# Redesigning a nanobody against DinB

The target is damage-inducible protein DinB from Pseudomonadota.

Target sequence: MLTRYNAWANHRLFNLLASLPPGEPSAKRVTGFGSMVNTLNHAYVVDIIWKAHLESRPHGFTSRITEVEPLLPELREAQTAVDRWYIDYALMLTEQAHDEAIPFKFVDGGAGIMTRGEMLLHVVNHKTYHRGYVADLLYQIGSRPPVMDLPVFLRDGERRA

Starting nanobody, numbered sequentially along the chain: QVQLVESGGGLVQAGDSLRVSCAGSGFTFSVDPMGWFRQAPGKEREFVASILAIFIKNYADSVRGRFTISRDNAESMMYLQMNSLKPEDTAVYYCAARVFLPRRGGPGRTSDYWGQGTQVTVSS

All structures and binding outcomes here are computed predictions, with no experimental measurements behind them.

## P102F

The binder's P102, in CDR3, rests against the target's M92. Would phenylalanine here make the binder better?

Prediction: Probably not; it looks worse.

The variant has no reliable pose, so contacts cannot explain the setback. The starting design remains the incumbent, the best so far.

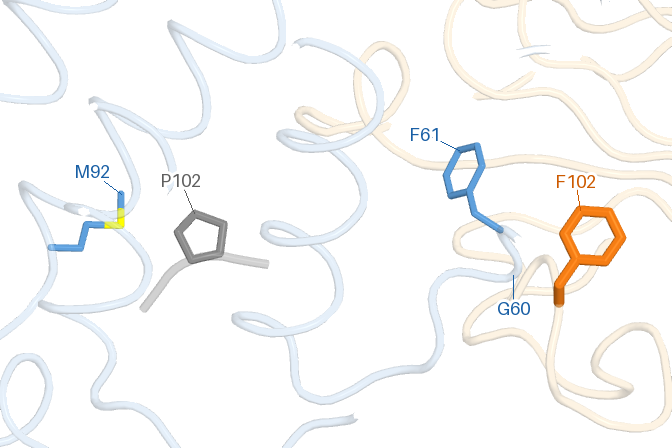
P102F laid onto the earlier design's pose, with target G60, F61 and M92 (old side chain gray, new one orange, target residues blue). These views use one predicted model apiece and draw its polar contacts as dashes; the description keeps to bonds found in a majority of the models.

## F55H+G106P

In CDR2, the binder's F55 nestles among target Y44, P70, E74, L75 and A78, while G106 in CDR3 grazes target M92 and L93. Does F55H+G106P make a better binder?

Prediction: No, a far worse one.

No convincing complex emerges. Histidine may be too polar for that largely hydrophobic patch, or proline may distort CDR3. Both replacements are dropped.

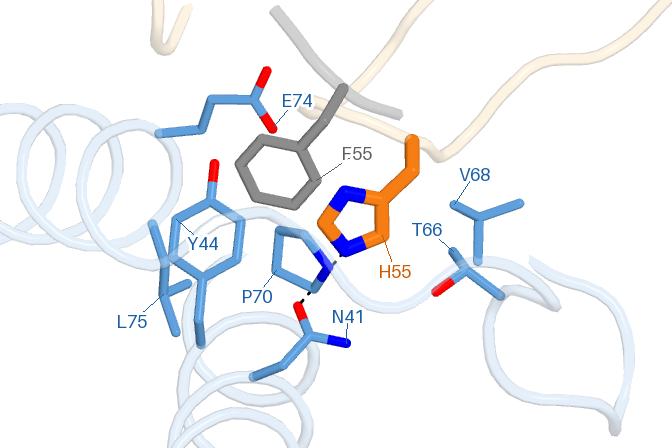
F55H among target Y44, P70, E74 and L75.

## N58K+R98L

The binder's N58, in CDR2, makes no lasting contact. Its R98, in CDR3, lies against target R57, another positive charge. Where does N58K+R98L belong: stronger binder, weaker binder or no change?

Prediction: Stronger binder.

K58 hydrogen-bonds to the backbone of target G60, and L98 keeps the R57 contact, presumably without the repulsion. Binder T110 now touches R57 and hydrogen-bonds to target E55, while binder D32 no longer sits close to that like-charged glutamate. The incumbent takes both replacements.

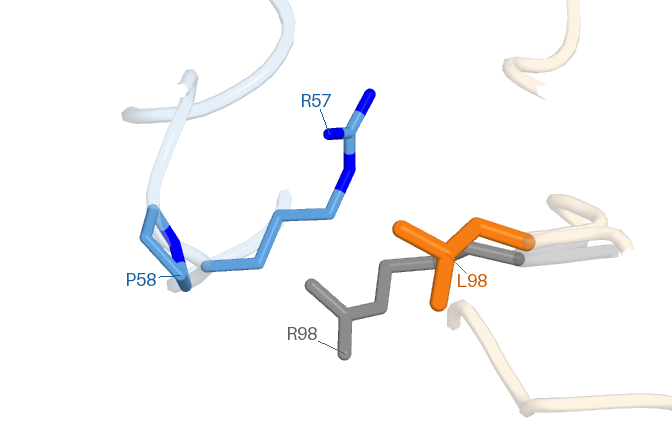
R98L beside target R57 and P58.

## R103M

The binder's R103, in CDR3, only brushes target M92. Will the target be bound less tightly after R103M?

Prediction: No, about equally tightly.

Methionine makes the same glancing contact, suggesting that neither side chain contributes much. R103 stays.

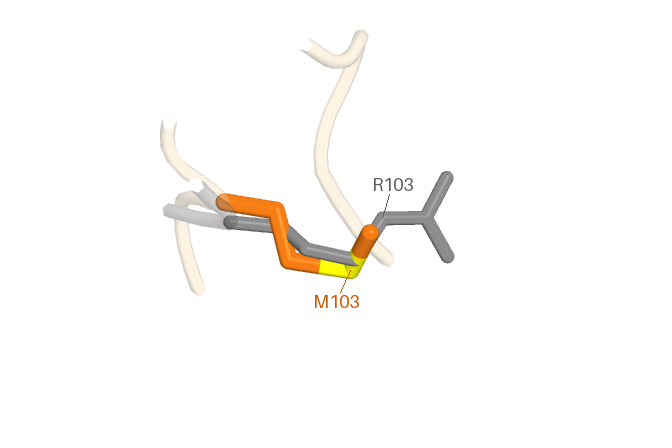
R103M, with no target residue near enough to draw.

## F55Y+F100I

Binder F55 occupies its hydrophobic patch, now also touching target T66. In CDR3, F100 lies against target E55, W85 and Y89. Would F55Y+F100I improve the binder?

Prediction: Probably not; it looks far worse.

The variant cannot be placed on the target with confidence. Tyrosine's hydroxyl may be hard to bury, or isoleucine may fit poorly where a flat ring sat. Either could be responsible, and neither is kept.

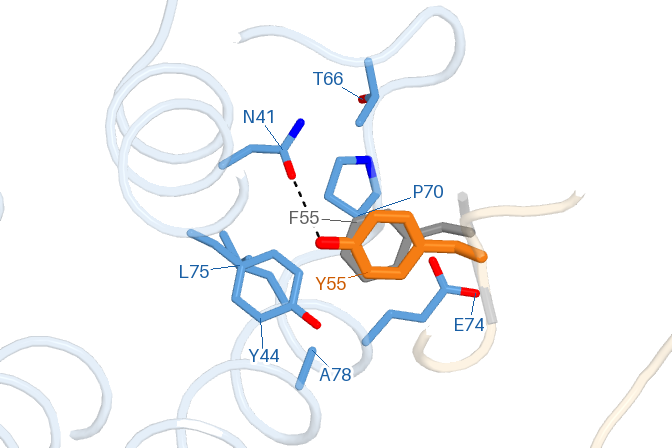
F55Y among target Y44, T66, P70, E74, L75 and A78.

## P107V

The binder's P107, in CDR3, leans on target R116. Does valine here make a better binder?

Prediction: No, it is about the same.

V107 also meets R116, so another small nonpolar side chain seems to suffice. Binder D32 comes close to target E55 again, with no evident net cost. The incumbent keeps P107.

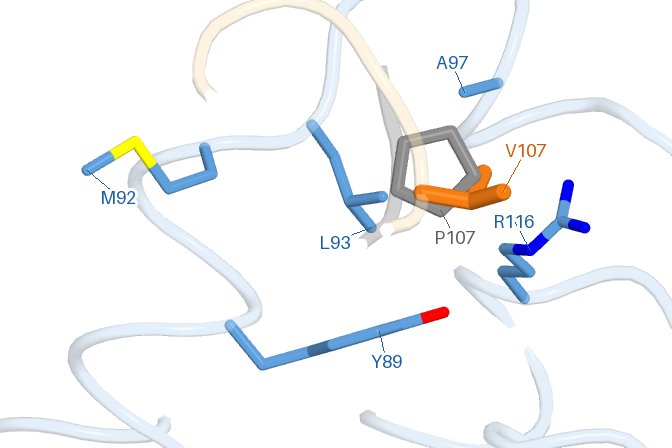
P107V near target M92, L93 and R116.

## K58N

Binder K58 hydrogen-bonds to the backbone of target G60. Does restoring the original asparagine give a stronger binder, a weaker one or no change?

Prediction: Essentially no change.

N58 has no stable contact, binder T110 loses its bond to target E55, and binder D32 again approaches E55. Since the variant holds up anyway, R98L probably supplies most of the gain from N58K+R98L. The incumbent retains K58.

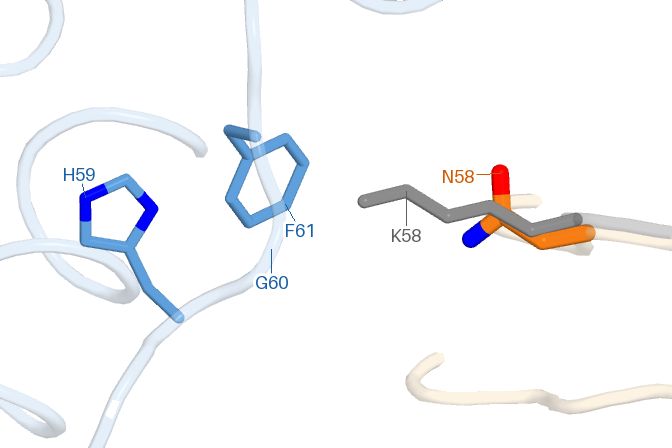
K58N beside target H59, G60 and F61.

## F100P

The ring of binder F100 contacts E55, W85 and Y89 on the target's helices. Will the target be held less tightly with proline in its place?

Prediction: Yes, far less tightly.

No dependable pose is found. Proline removes a broad aromatic surface and restricts the backbone, and either effect could undo the fit of CDR3. The replacement is discarded.

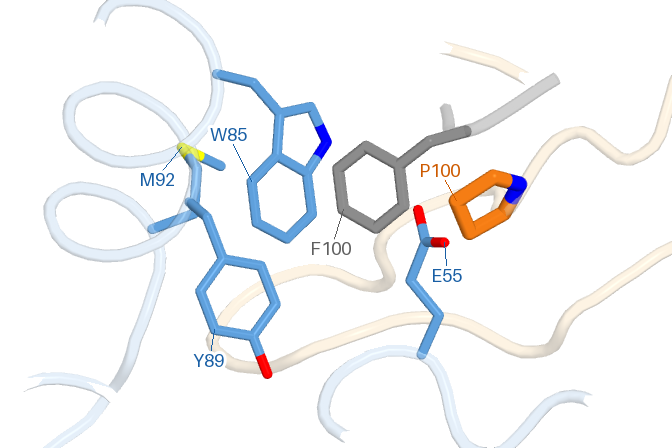
F100P with target E55, W85, Y89 and M92.

## G106T

The binder's G106 makes only faint contact with target M92. Would threonine at this CDR3 position make the binder better?

Prediction: Probably not; it looks unchanged.

T106 scarcely reaches M92 either, and the hydrogen bond from binder T110 to target E55 disappears. There seems to be room for a small side chain but little for it to grip. G106 stays.

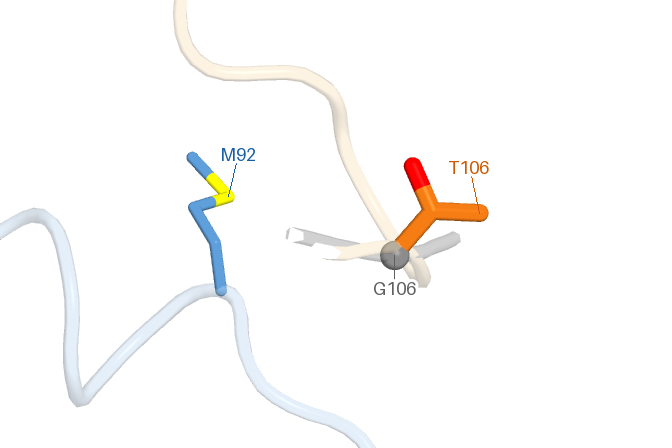
G106T near target M92.

## P102F alongside K58 and L98

In the incumbent, which now carries K58 and L98, P102 only skims target M92. Does P102F make a better binder in this setting?

Prediction: Yes, it does.

F102 settles against target W85, D88 and Y89, and binder D32 gains a salt bridge to target K51. The new ring plausibly extends the aromatic cluster around binder F100, and it is carried forward. The same replacement hurts the starting design, so context matters: perhaps the intervening changes position CDR3 so that the ring fits.

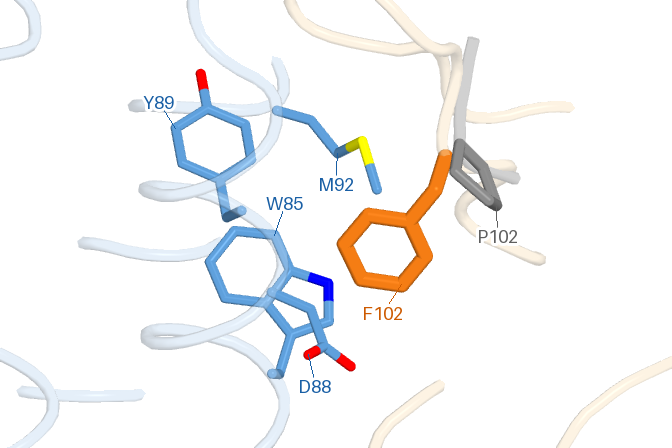
P102F with target W85, D88, Y89 and M92.

## S30N+F100Y

The binder's S30, in CDR1, has no regular partner, while its F100 still meets target E55, W85 and Y89. Which bin fits S30N+F100Y: stronger, weaker or unchanged?

Prediction: Stronger binder.

N30 hydrogen-bonds to the backbone of target E77, and Y100 preserves the ring's contacts, although binder T110 stops touching target R57. The gain could come from the new bond, from tyrosine's more polar ring or from both. The pair joins the incumbent.

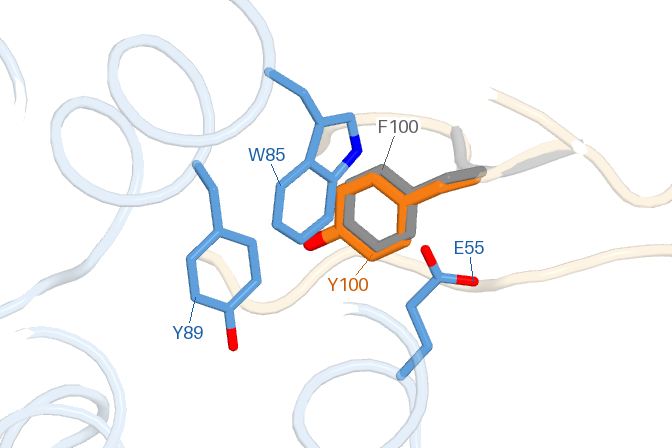
F100Y against target E55, W85 and Y89.

## I54T

In CDR2, binder I54 rests on target E74. Will the target be bound less tightly after I54T?

Prediction: No, more tightly.

T54 hydrogen-bonds to E74. Threonine is branched like isoleucine but offers a hydroxyl, probably a better match for a carboxylate than plain hydrocarbon. This variant becomes the incumbent.

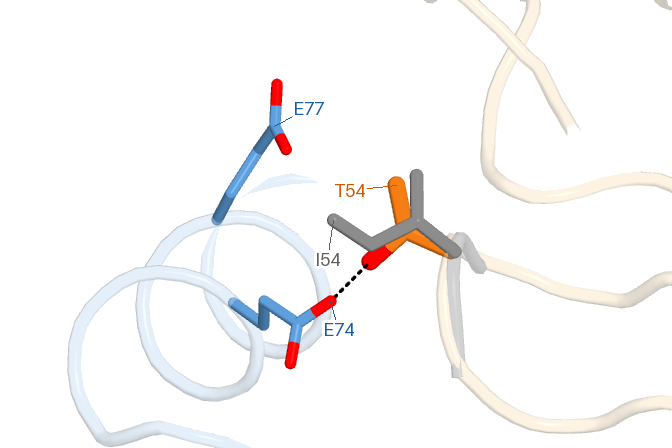
I54T beside target E74 and E77.

## T110G

The binder's T110, in CDR3, hydrogen-bonds to target E55. Would glycine here make the binder better?

Prediction: Probably not; it looks worse.

G110 makes no consistent contact. The lost bond may matter, but K58N and G106T also lose it without a clear penalty, so added loop flexibility could be part of the cause. T110 is retained.

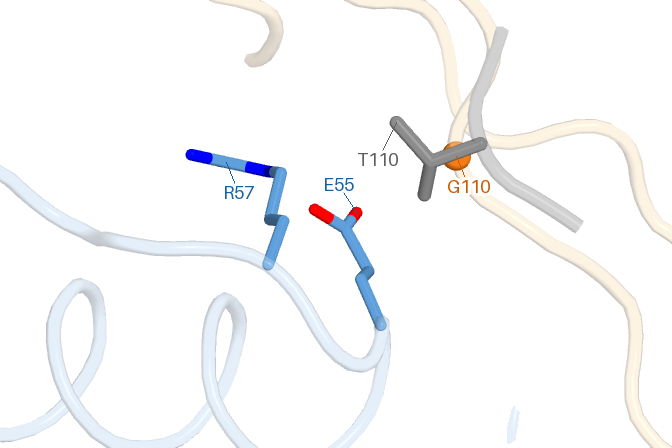
T110G near target E55 and R57.

## T54V+F55L

Binder T54 bonds to target E74, and neighboring F55 contacts target Y44, T66, P70, E74, L75 and A78. Does T54V+F55L make a better binder?

Prediction: No, a far worse one.

V54 lacks the hydroxyl and merely grazes Y44 and A78. L55 keeps only P70, and binder L52 loses its contact with target I48. Much of CDR2's grip appears to loosen, though the blame cannot be divided between the replacements. The incumbent stands.

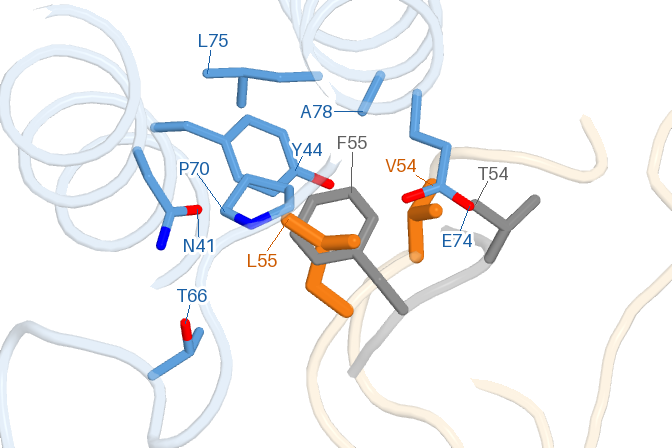
T54V+F55L among target Y44, P70, E74 and A78.

## P107L

Binder P107 now sits against target L93 and R116. Does leucine here count as stronger, weaker or no change?

Prediction: No appreciable change.

L107 keeps R116 and trades L93 for target Y89, apparently an even exchange. P107 remains.

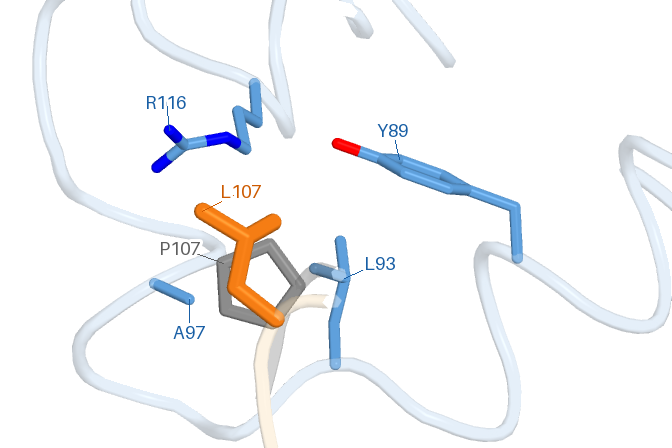
P107L with target Y89, L93, A97 and R116.

## The final design

The best design carries S30N+I54T+N58K+R98L+F100Y+P102F. It is predicted to bind far better than the starting nanobody, with a confidently modelled interface.

Final sequence: QVQLVESGGGLVQAGDSLRVSCAGSGFTFNVDPMGWFRQAPGKEREFVASILATFIKKYADSVRGRFTISRDNAESMMYLQMNSLKPEDTAVYYCAALVYLFRRGGPGRTSDYWGQGTQVTVSS

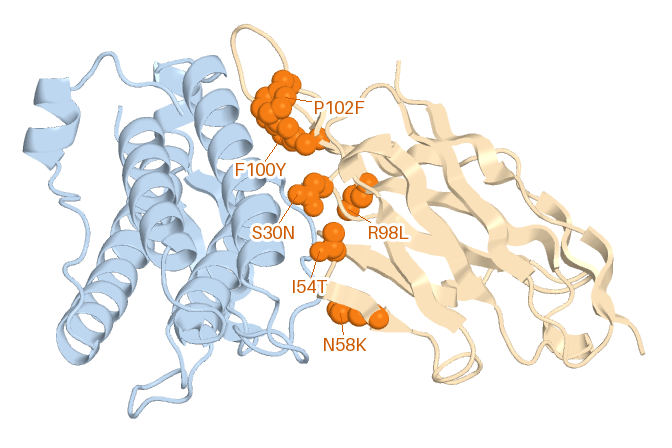
The final complex, with the target pale blue, the binder pale orange and side chains that differ from the start as orange spheres.

## What DinB wants from a binder

The predictions favor aromatic rings on two target surfaces. Phenylalanine at binder position 55 covers the patch around target Y44, P70 and L75. Phenylalanine or tyrosine at binder position 100 meets target W85 and Y89, joined by F102, which helps once K58 and L98 are present.

Around these anchors, they favor an uncharged leucine at binder position 98 beside target R57, and threonines at 54 and 110 facing target E74 and E55. Binder D32 pairs with target K51. The binder's K58 appears dispensable, N30 is never tested alone, and positions 103, 106 and 107 tolerate the single replacements tried.

In the binder, the predictions argue against arginine at 98, proline at 100 and glycine at 110. Replacing F55 also looks risky: every variant that does so fares far worse, although each carries a second replacement.